The target is the CheW-like domain-containing protein from bacterium MnTg04.

Target sequence: MSETGQELYSLLIPLAEMRLLVPRACVAEVVGFSVPEGNGSDRAWYLGNTRWDGRLVPTVSFEGCCGDQVPEAGRRSRVVIFHATGSALPGRFFGIVSQGFPQLVRVNPGVLRKEPDEKKNANLPILCQLRMVNEYPLVPDLEKLEAMIVDAGGS

Starting binder sequence: EREFERFYEILKKKFNEDADIDELKDILESLENFAKQFGIDLSGDPFFIKAVYLILKFWIKNLD

Structure prediction before any mutation:
């Protein structure tokens, strides 16, 4: 029998035309979308702040962070609240707008495959694209995303 | 507390060098068993979150 019995509970987060894969431990909560507050920055992807748990949580469009058009919010839109994984973000939380509720999945090294020949852009907050059965999710570079948020004036 | 910091430092070291997938699995298992044994809730713990994220990055780094 397999000796790789360890599995990592993860979330597949639906975005407009892609899914993100992150460890479940990185996500604090999924809440209904509300229009983020305050002035953003000169970056379209920095949407403002979401009120959550008595905090103002900087909230972004991951698609926008990658240079794509920021999707319009709809009835199914959510804000996925993340714990900061690095030390750069003073408020220790940030949000990503999703287009639905995340799906819980279990992953291990045996089920993960890199999508071959993906061109990497070091400026984008992407670690890699994976191939999973029927899914081709992106794994975000959360530390780079947090740095981008700080650079845009988020806290 | 110090035990979680120790686990994190070990994982960080392995990520930067000779990553042995079996050793990382043992470290993760030890962390989970330690938390269960002492009734520690790992939700929201910053060292646990970093450790879990580093393990995922390690798996991705070692995919062919």
């Amino acid at each position: 029998m397999s000796e790789t019995g360890q599995e990592l509970y993860s979330l597949l987060i639906p975005l407009a035309e892609m899914r993100l894969l992150v460890p479940r431990a990185c996500v604090a909560e999924v809440v209904g979308f509300s229009v983020p507050e305050g002035n953003g920055s000169d970056r379209a992807w920095y949407l403002g702040n979401t009120r959550w748990d008595g905090r103002l949580v900087p909230t972004v469009s991951f698609e926008g962070c990658c240079g794509d058009q920021v999707p319009e919010a709809g009835r199914r839109s959510r804000v996925v609240i993340f714990h900061a994984t690095g030390s750069a973000l003073p408020g220790r939380f940030f949000g990503i707008v999703s287009q639905g509720f995340p799906q819980l999945v279990r992953v291990n090294p045996g089920v993960l495959r890199k999508e071959p020949d993906e061109k990497k852009n070091a400026n984008l907050p992407i670690l890699c694209q994976l191939r999973m059965v029927n899914e081709y999710p992106l794994v975000p570079d959360l530390e780079k995303l947090e740095a981008m948020i700080v650079d845009a004036g988020g806290s | 507390e110090r035990e979680f910091e120790r686990f994190y430092e070990i994982l960080k070291k392995k990520f930067n060098e000779d990553a042995d997938i079996d050793e990382l699995k043992d470290i993760l298992e030890s962390l989970e068993n330690f938390a269960k044994q002492f009734g520690i809730d790992l939700s929201g713990d910053p060292f646990f979150i970093k450790a879990v994220y580093l393990i995922l990055k390690f798996w991705i780094k070692n995919l062919d």

All structures and outcomes here are computed predictions, and none has been confirmed by experiment.

The first mutant is Y53W, in the binder's third helix. The tyrosine lies against target P23, C26, T85 and L142 and hydrogen-bonds to the backbone of P140 and L142. The mutant ranks higher and becomes the template, the design that later edits are made on and compared with. Tryptophan keeps the tyrosine's packing partners, adds target L127 and V139, and trades the backbone hydrogen bonds for one to E143. Its larger ring probably covers more of this mostly hydrophobic surface.

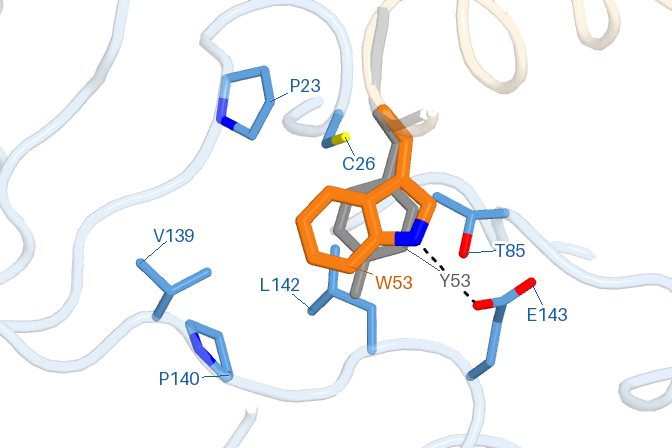
Y53W is shown with target P23, C26, T85, V139, P140, L142 and E143, with the old side chain in gray, the new one in orange and the target's residues in blue. In every panel, a dashed line is a polar contact in that particular model; the discussion ignores those that don't recur across predictions.

One turn along the helix, L56Y replaces a leucine that rests on target L8 and P23. Predicted binding is essentially unchanged, and the template keeps leucine. Tyrosine holds both contacts, adds target V22 and hydrogen-bonds to S10. Elsewhere some contacts form and others disappear, including that of binder W53 with target C26, so the gains and losses may cancel.

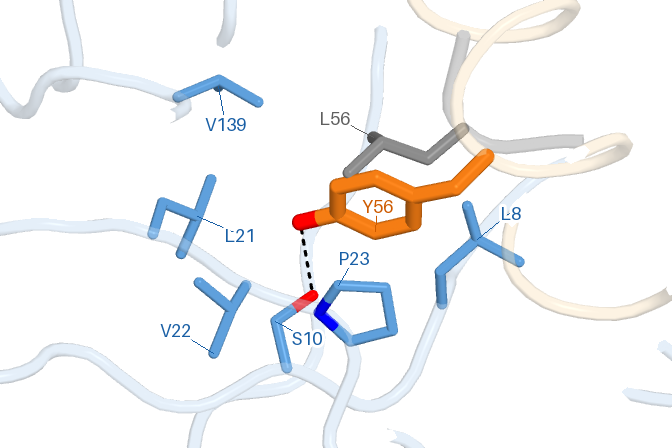
L56Y is shown with target L8, S10, V22 and P23.

K25N changes a lysine in the second helix that touches G5, near the target's N-terminus. The mutant ranks about level with the template and is not kept. The shorter asparagine only grazes target Q6, and binder E29 and E32 lose their contacts with target T4 and E3. These contacts with the target's tail appear to contribute little.

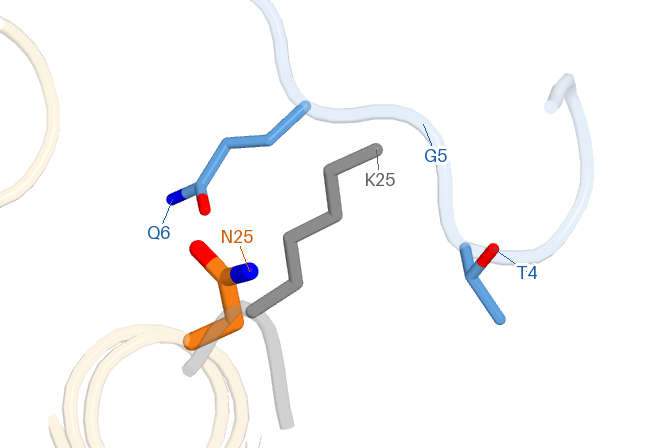
K25N is shown with target T4, G5 and Q6.

The next mutant is K50H+I60D+D64W. Binder K50 leans on target T85, I60 sits against C128 and V139 with a backbone hydrogen bond to K114, and the terminal D64 brushes K114. Predicted binding is much weaker, and the edits are dropped. The calculation cannot place this binder reliably, so there are no new contacts to interpret. Putting a charged aspartate against a hydrophobic patch is a plausible cause, but its effect cannot be separated from those of the other edits.

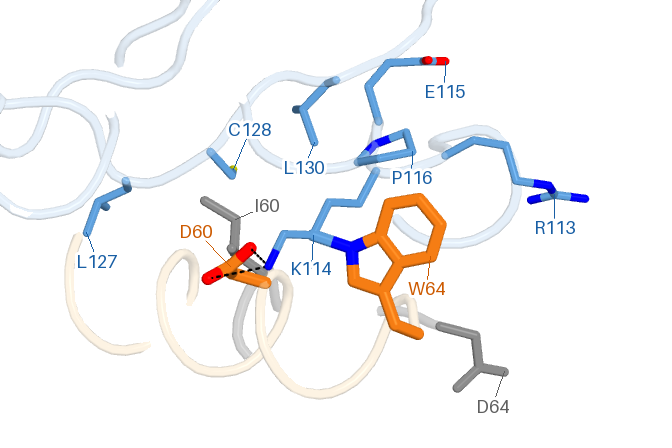
I60D and D64W are shown with target R113, K114, L127, C128 and L130.

In the second helix, E32L replaces a glutamate that touches target E3 and hydrogen-bonds to its backbone. The ranking hardly moves, so E32 stays. Leucine still lies against target E3 but cannot make the hydrogen bond. That bond is probably worth little, as is common at an exposed chain end where water can take a partner's place.

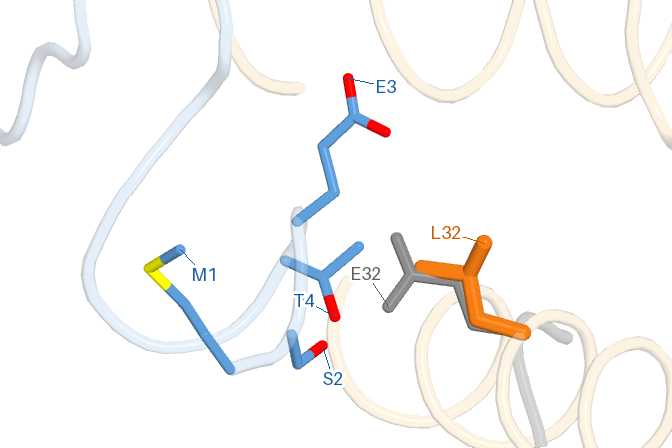
E32L is shown with target M1, S2, E3 and T4.

I21V+K50R+I60V combines an edit in the second helix with two in the third. Binder I21 has no lasting contact with the target, K50 touches target T85, and I60 meets C128, V139 and the backbone of K114. Predicted binding is improved, and all three edits enter the template.

R50 now hydrogen-bonds to the backbone of target T85 and forms a salt bridge with E143, a double role that suits arginine's long reach and several donor groups. V60 settles against target L127, C128 and L130, binder W59 gains target L112, and V21 remains off the interface. The arginine's polar contacts offer an attractive explanation, although the gain belongs to the combination.

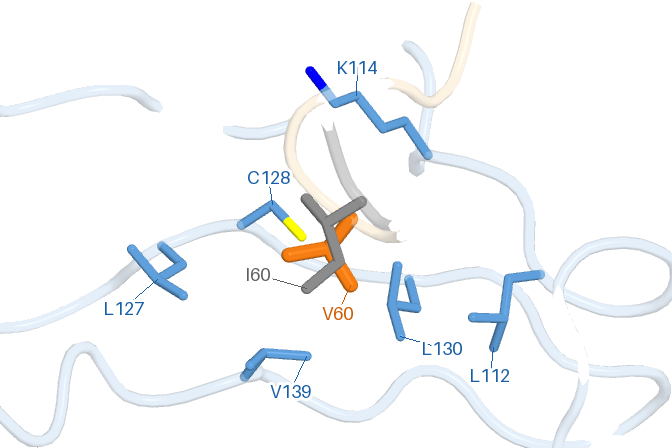
I60V is shown with target L112, K114, L127, C128, L130 and V139.

L28F enlarges a leucine in the second helix that only just reaches target E3. The calculation disfavors it, and the template is unchanged. Phenylalanine finds no consistent partner on the target, and binder W59 loses its contact with target L112. The ring may disturb the packing of the binder's helices.

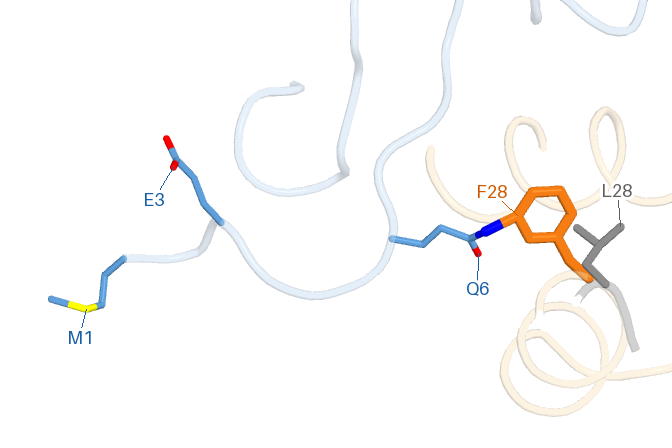
L28F is shown with target M1, E3 and Q6.

L28Y puts tyrosine in place of the same leucine, with its marginal contact to target E3. This mutant ranks lower than the template and is set aside. Tyrosine does reach target L8, so an added contact is no guarantee of a better design. With both aromatic replacements disfavored, the likely reading is that position 28 accommodates leucine more easily than a bulky ring.

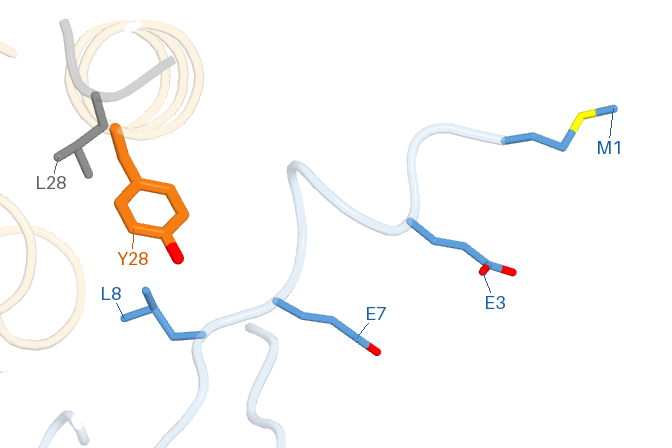
L28Y is shown with target M1, E3, E7 and L8.

I49M+R50Q+K57F alters three residues of the third helix. Binder I49 rests on target C26 and H83, R50 bonds to the T85 backbone, and both R50 and K57 form salt bridges with target E143. The mutant ranks far worse and is discarded. No trustworthy binding arrangement emerges from the prediction. Removing both positive partners of target E143 could explain this, though the change at position 49 may also contribute.

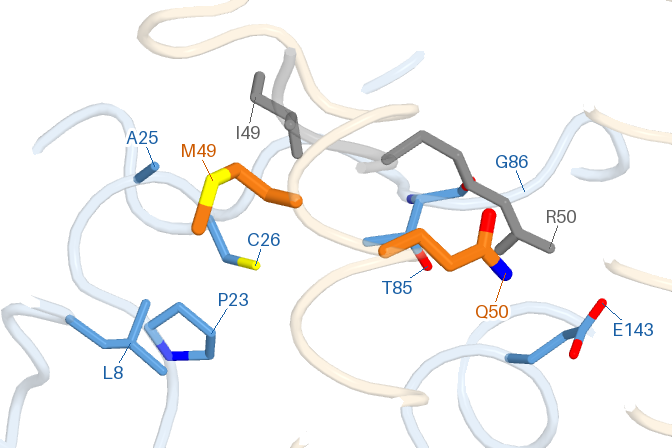
I49M and R50Q are shown with target A25, C26, T85, G86 and E143.

In K25L+F58R+K61L, the old residues have little to do with the target: K25 skims target Q6, F58 makes no regular contact, and K61 lightly touches target K114 and L127. The calculation favors this mutant, which becomes the template. L25 lies more fully against target Q6, and binder I49 gains target T85, while R58 and L61 stay clear of the interface. These modest changes do not identify a cause, and an effect on the binder's own helices is possible.

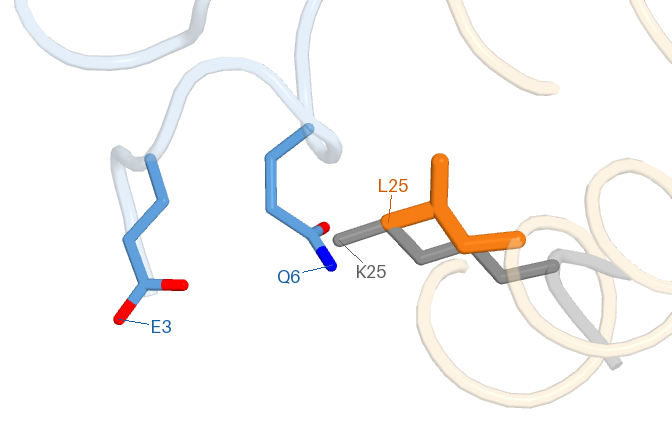
K25L is shown with target E3 and Q6.

Next comes L25F+W53F+K57H. Binder L25 touches target Q6, W53 spans P23, T85, L127 and L142, and K57 lies along L127 while pairing with E143. Predicted binding is sharply reduced, and none of the edits is kept. F25 extends to target E7 and L8, and F53 gains C26 and V139 but loses T85. H57 keeps target L127 without the salt bridge, and binder R50 loses its bridge too. The extra hydrophobic contacts may be poor compensation for a smaller ring at 53 and the lost charge pairs.

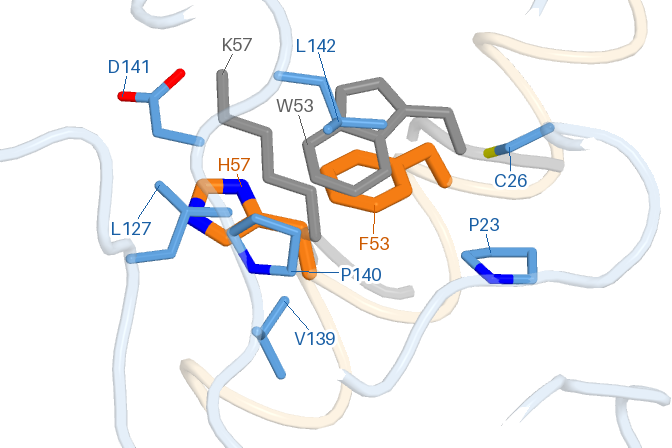
W53F and K57H are shown with target P23, C26, L127, V139 and L142.

L54K changes a third-helix leucine that has only a glancing contact with target E143. The mutant ranks far lower, so leucine stays. Although a positive charge near a glutamate might seem useful, the lysine forms no stable contact with the target. Binder R50 also loses both its hydrogen bond to target T85 and its salt bridge with E143. Leucine may support the local structure that positions R50, or the added charge may repel the arginine.

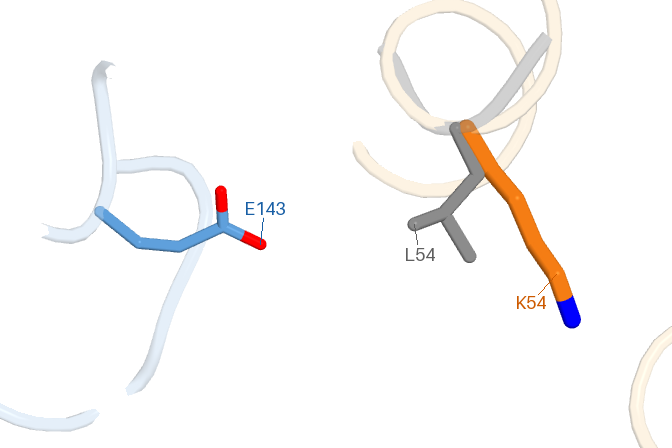
L54K is shown with target E143.

L28F+L56Q+K57R involves the second and third helices. In the template, L28 grazes target L8, L56 covers V22 and P23, and K57 contacts L127 and E143. The calculation strongly disfavors the mutant, and it is dropped. F28 has no regular target partner, Q56 retains only target P23, and R57 touches L127 but forms no salt bridge despite its charge. Binder W53 also loses target P23. L28F was disfavored alone on an earlier template, and a polar glutamine on a hydrophobic patch and the missing bridge probably add to the cost.

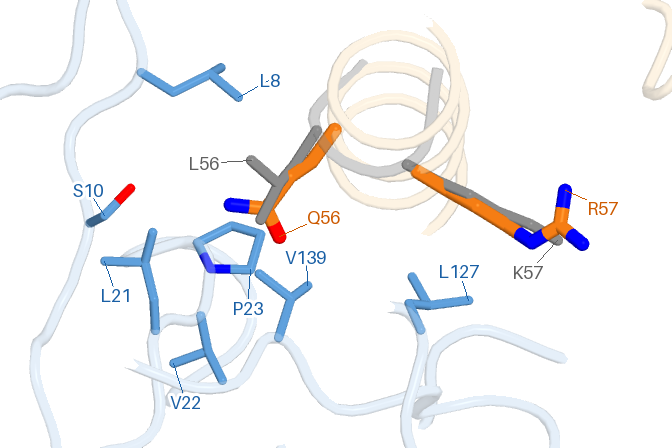
L56Q and K57R are shown with target L8, V22, P23 and L127.

E1S changes the binder's first residue, a glutamate with no persistent target contact. The mutant ranks better and is adopted as the template. Serine does not engage the target either, so the contacts leave this result unexplained. Serine often caps the start of a helix, but such a role here is only a guess.

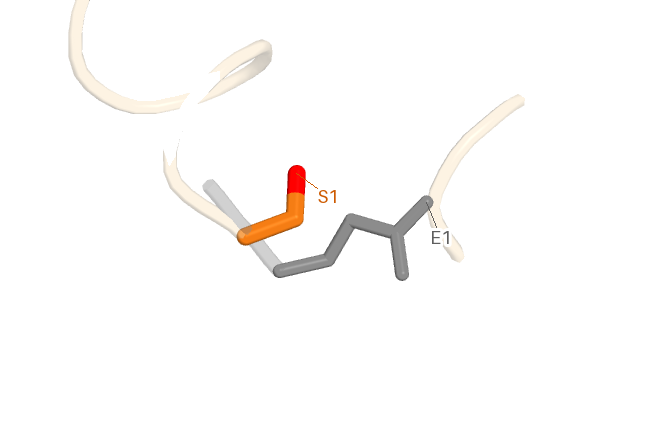
E1S is shown at the binder's N-terminus, with no target residue close enough to be drawn.

I49A shortens the third-helix isoleucine that sits against target C26, H83 and T85. Predicted binding is far weaker, and isoleucine is retained. Alanine reaches only target H83, while binder R50 loses its salt bridge with target E143 and binder L63 loses target R113. The isoleucine's bulk probably fills this site and helps seat the whole helix.

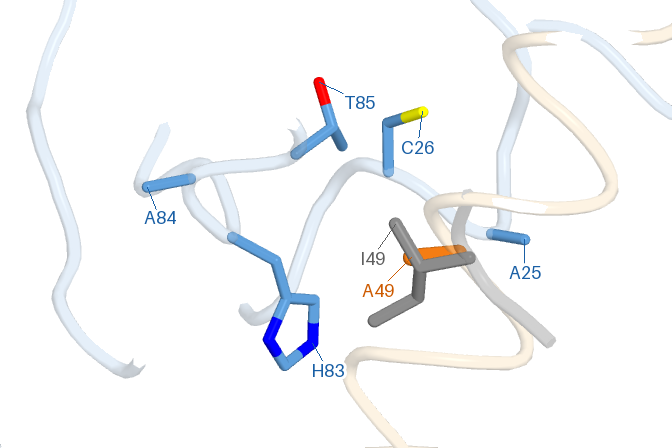
I49A is shown with target A25, C26, H83 and T85.

E9A+L11V+V52K pairs two first-helix positions, both away from the target, with a third-helix valine that nestles among target L8, P23 and A25. The mutant ranks worse and is not carried forward. A9 and V11 make no sustained target contact, K52 keeps target L8 and A25 but loses P23, and binder I49 loses target T85. A long, charged side chain seems ill suited to this nonpolar spot, though the first-helix edits could also affect the fold.

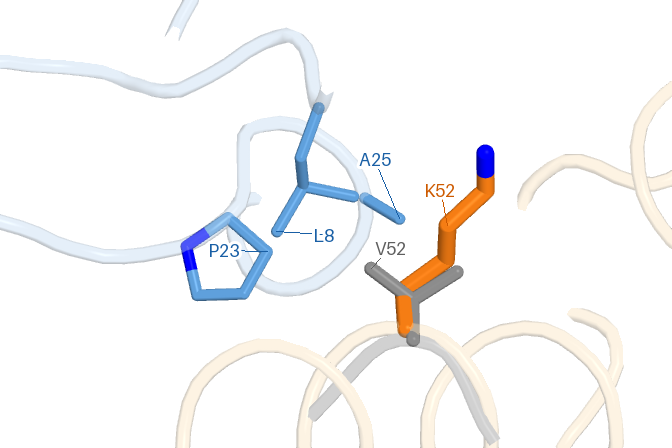
V52K is shown with target L8, P23 and A25.

The best design overall is the template that emerged from E1S. It carries E1S+I21V+K25L+K50R+Y53W+F58R+I60V+K61L, ranks far higher than the starting binder and has a confidently predicted interface.

Final binder sequence: SREFERFYEILKKKFNEDADVDELLDILESLENFAKQFGIDLSGDPFFIRAVWLILKRWVLNLD

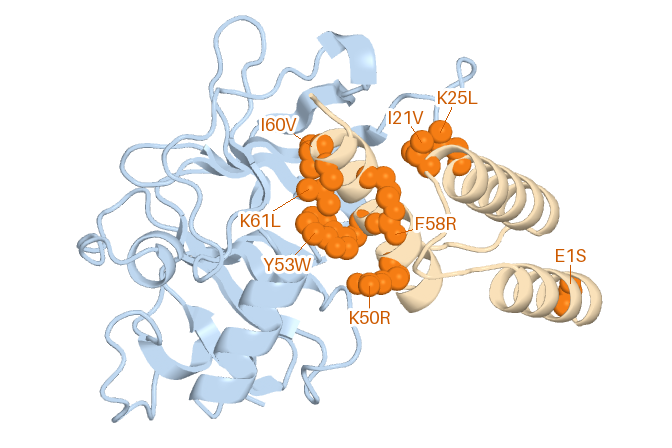
The whole final complex is shown with the target in pale blue, the binder in pale orange and the side chains that differ from the start as orange spheres.

For this target, the predictions favor a binder whose third helix presents a long hydrophobic face. At its center, tryptophan at 53 is preferred to tyrosine and covers target P23, T85, L127 and L142. Position 49 needs more bulk than alanine, with isoleucine fitting against target C26, H83 and T85. Binder V52 and L56 supply nonpolar side chains around target P23, and tyrosine is tolerated at 56. Binder F48 on target A25, V60 on L130, W59 on L8 and V107 to P109, and L63 on L112 to K114 complete the face, although F48, W59 and L63 were never varied.

Beside this face, the predictions favor positive partners for target E143, supplied by binder R50 and K57. Every mutant seen to lose either salt bridge ranks far lower, though other contacts change as well. The calculation disfavors aromatic rings at binder position 28, lysine at 54, and combinations that put charged or polar residues at 52, 56 or 60. Contacts with the target's N-terminal tail appear to matter much less than keeping the third helix well seated.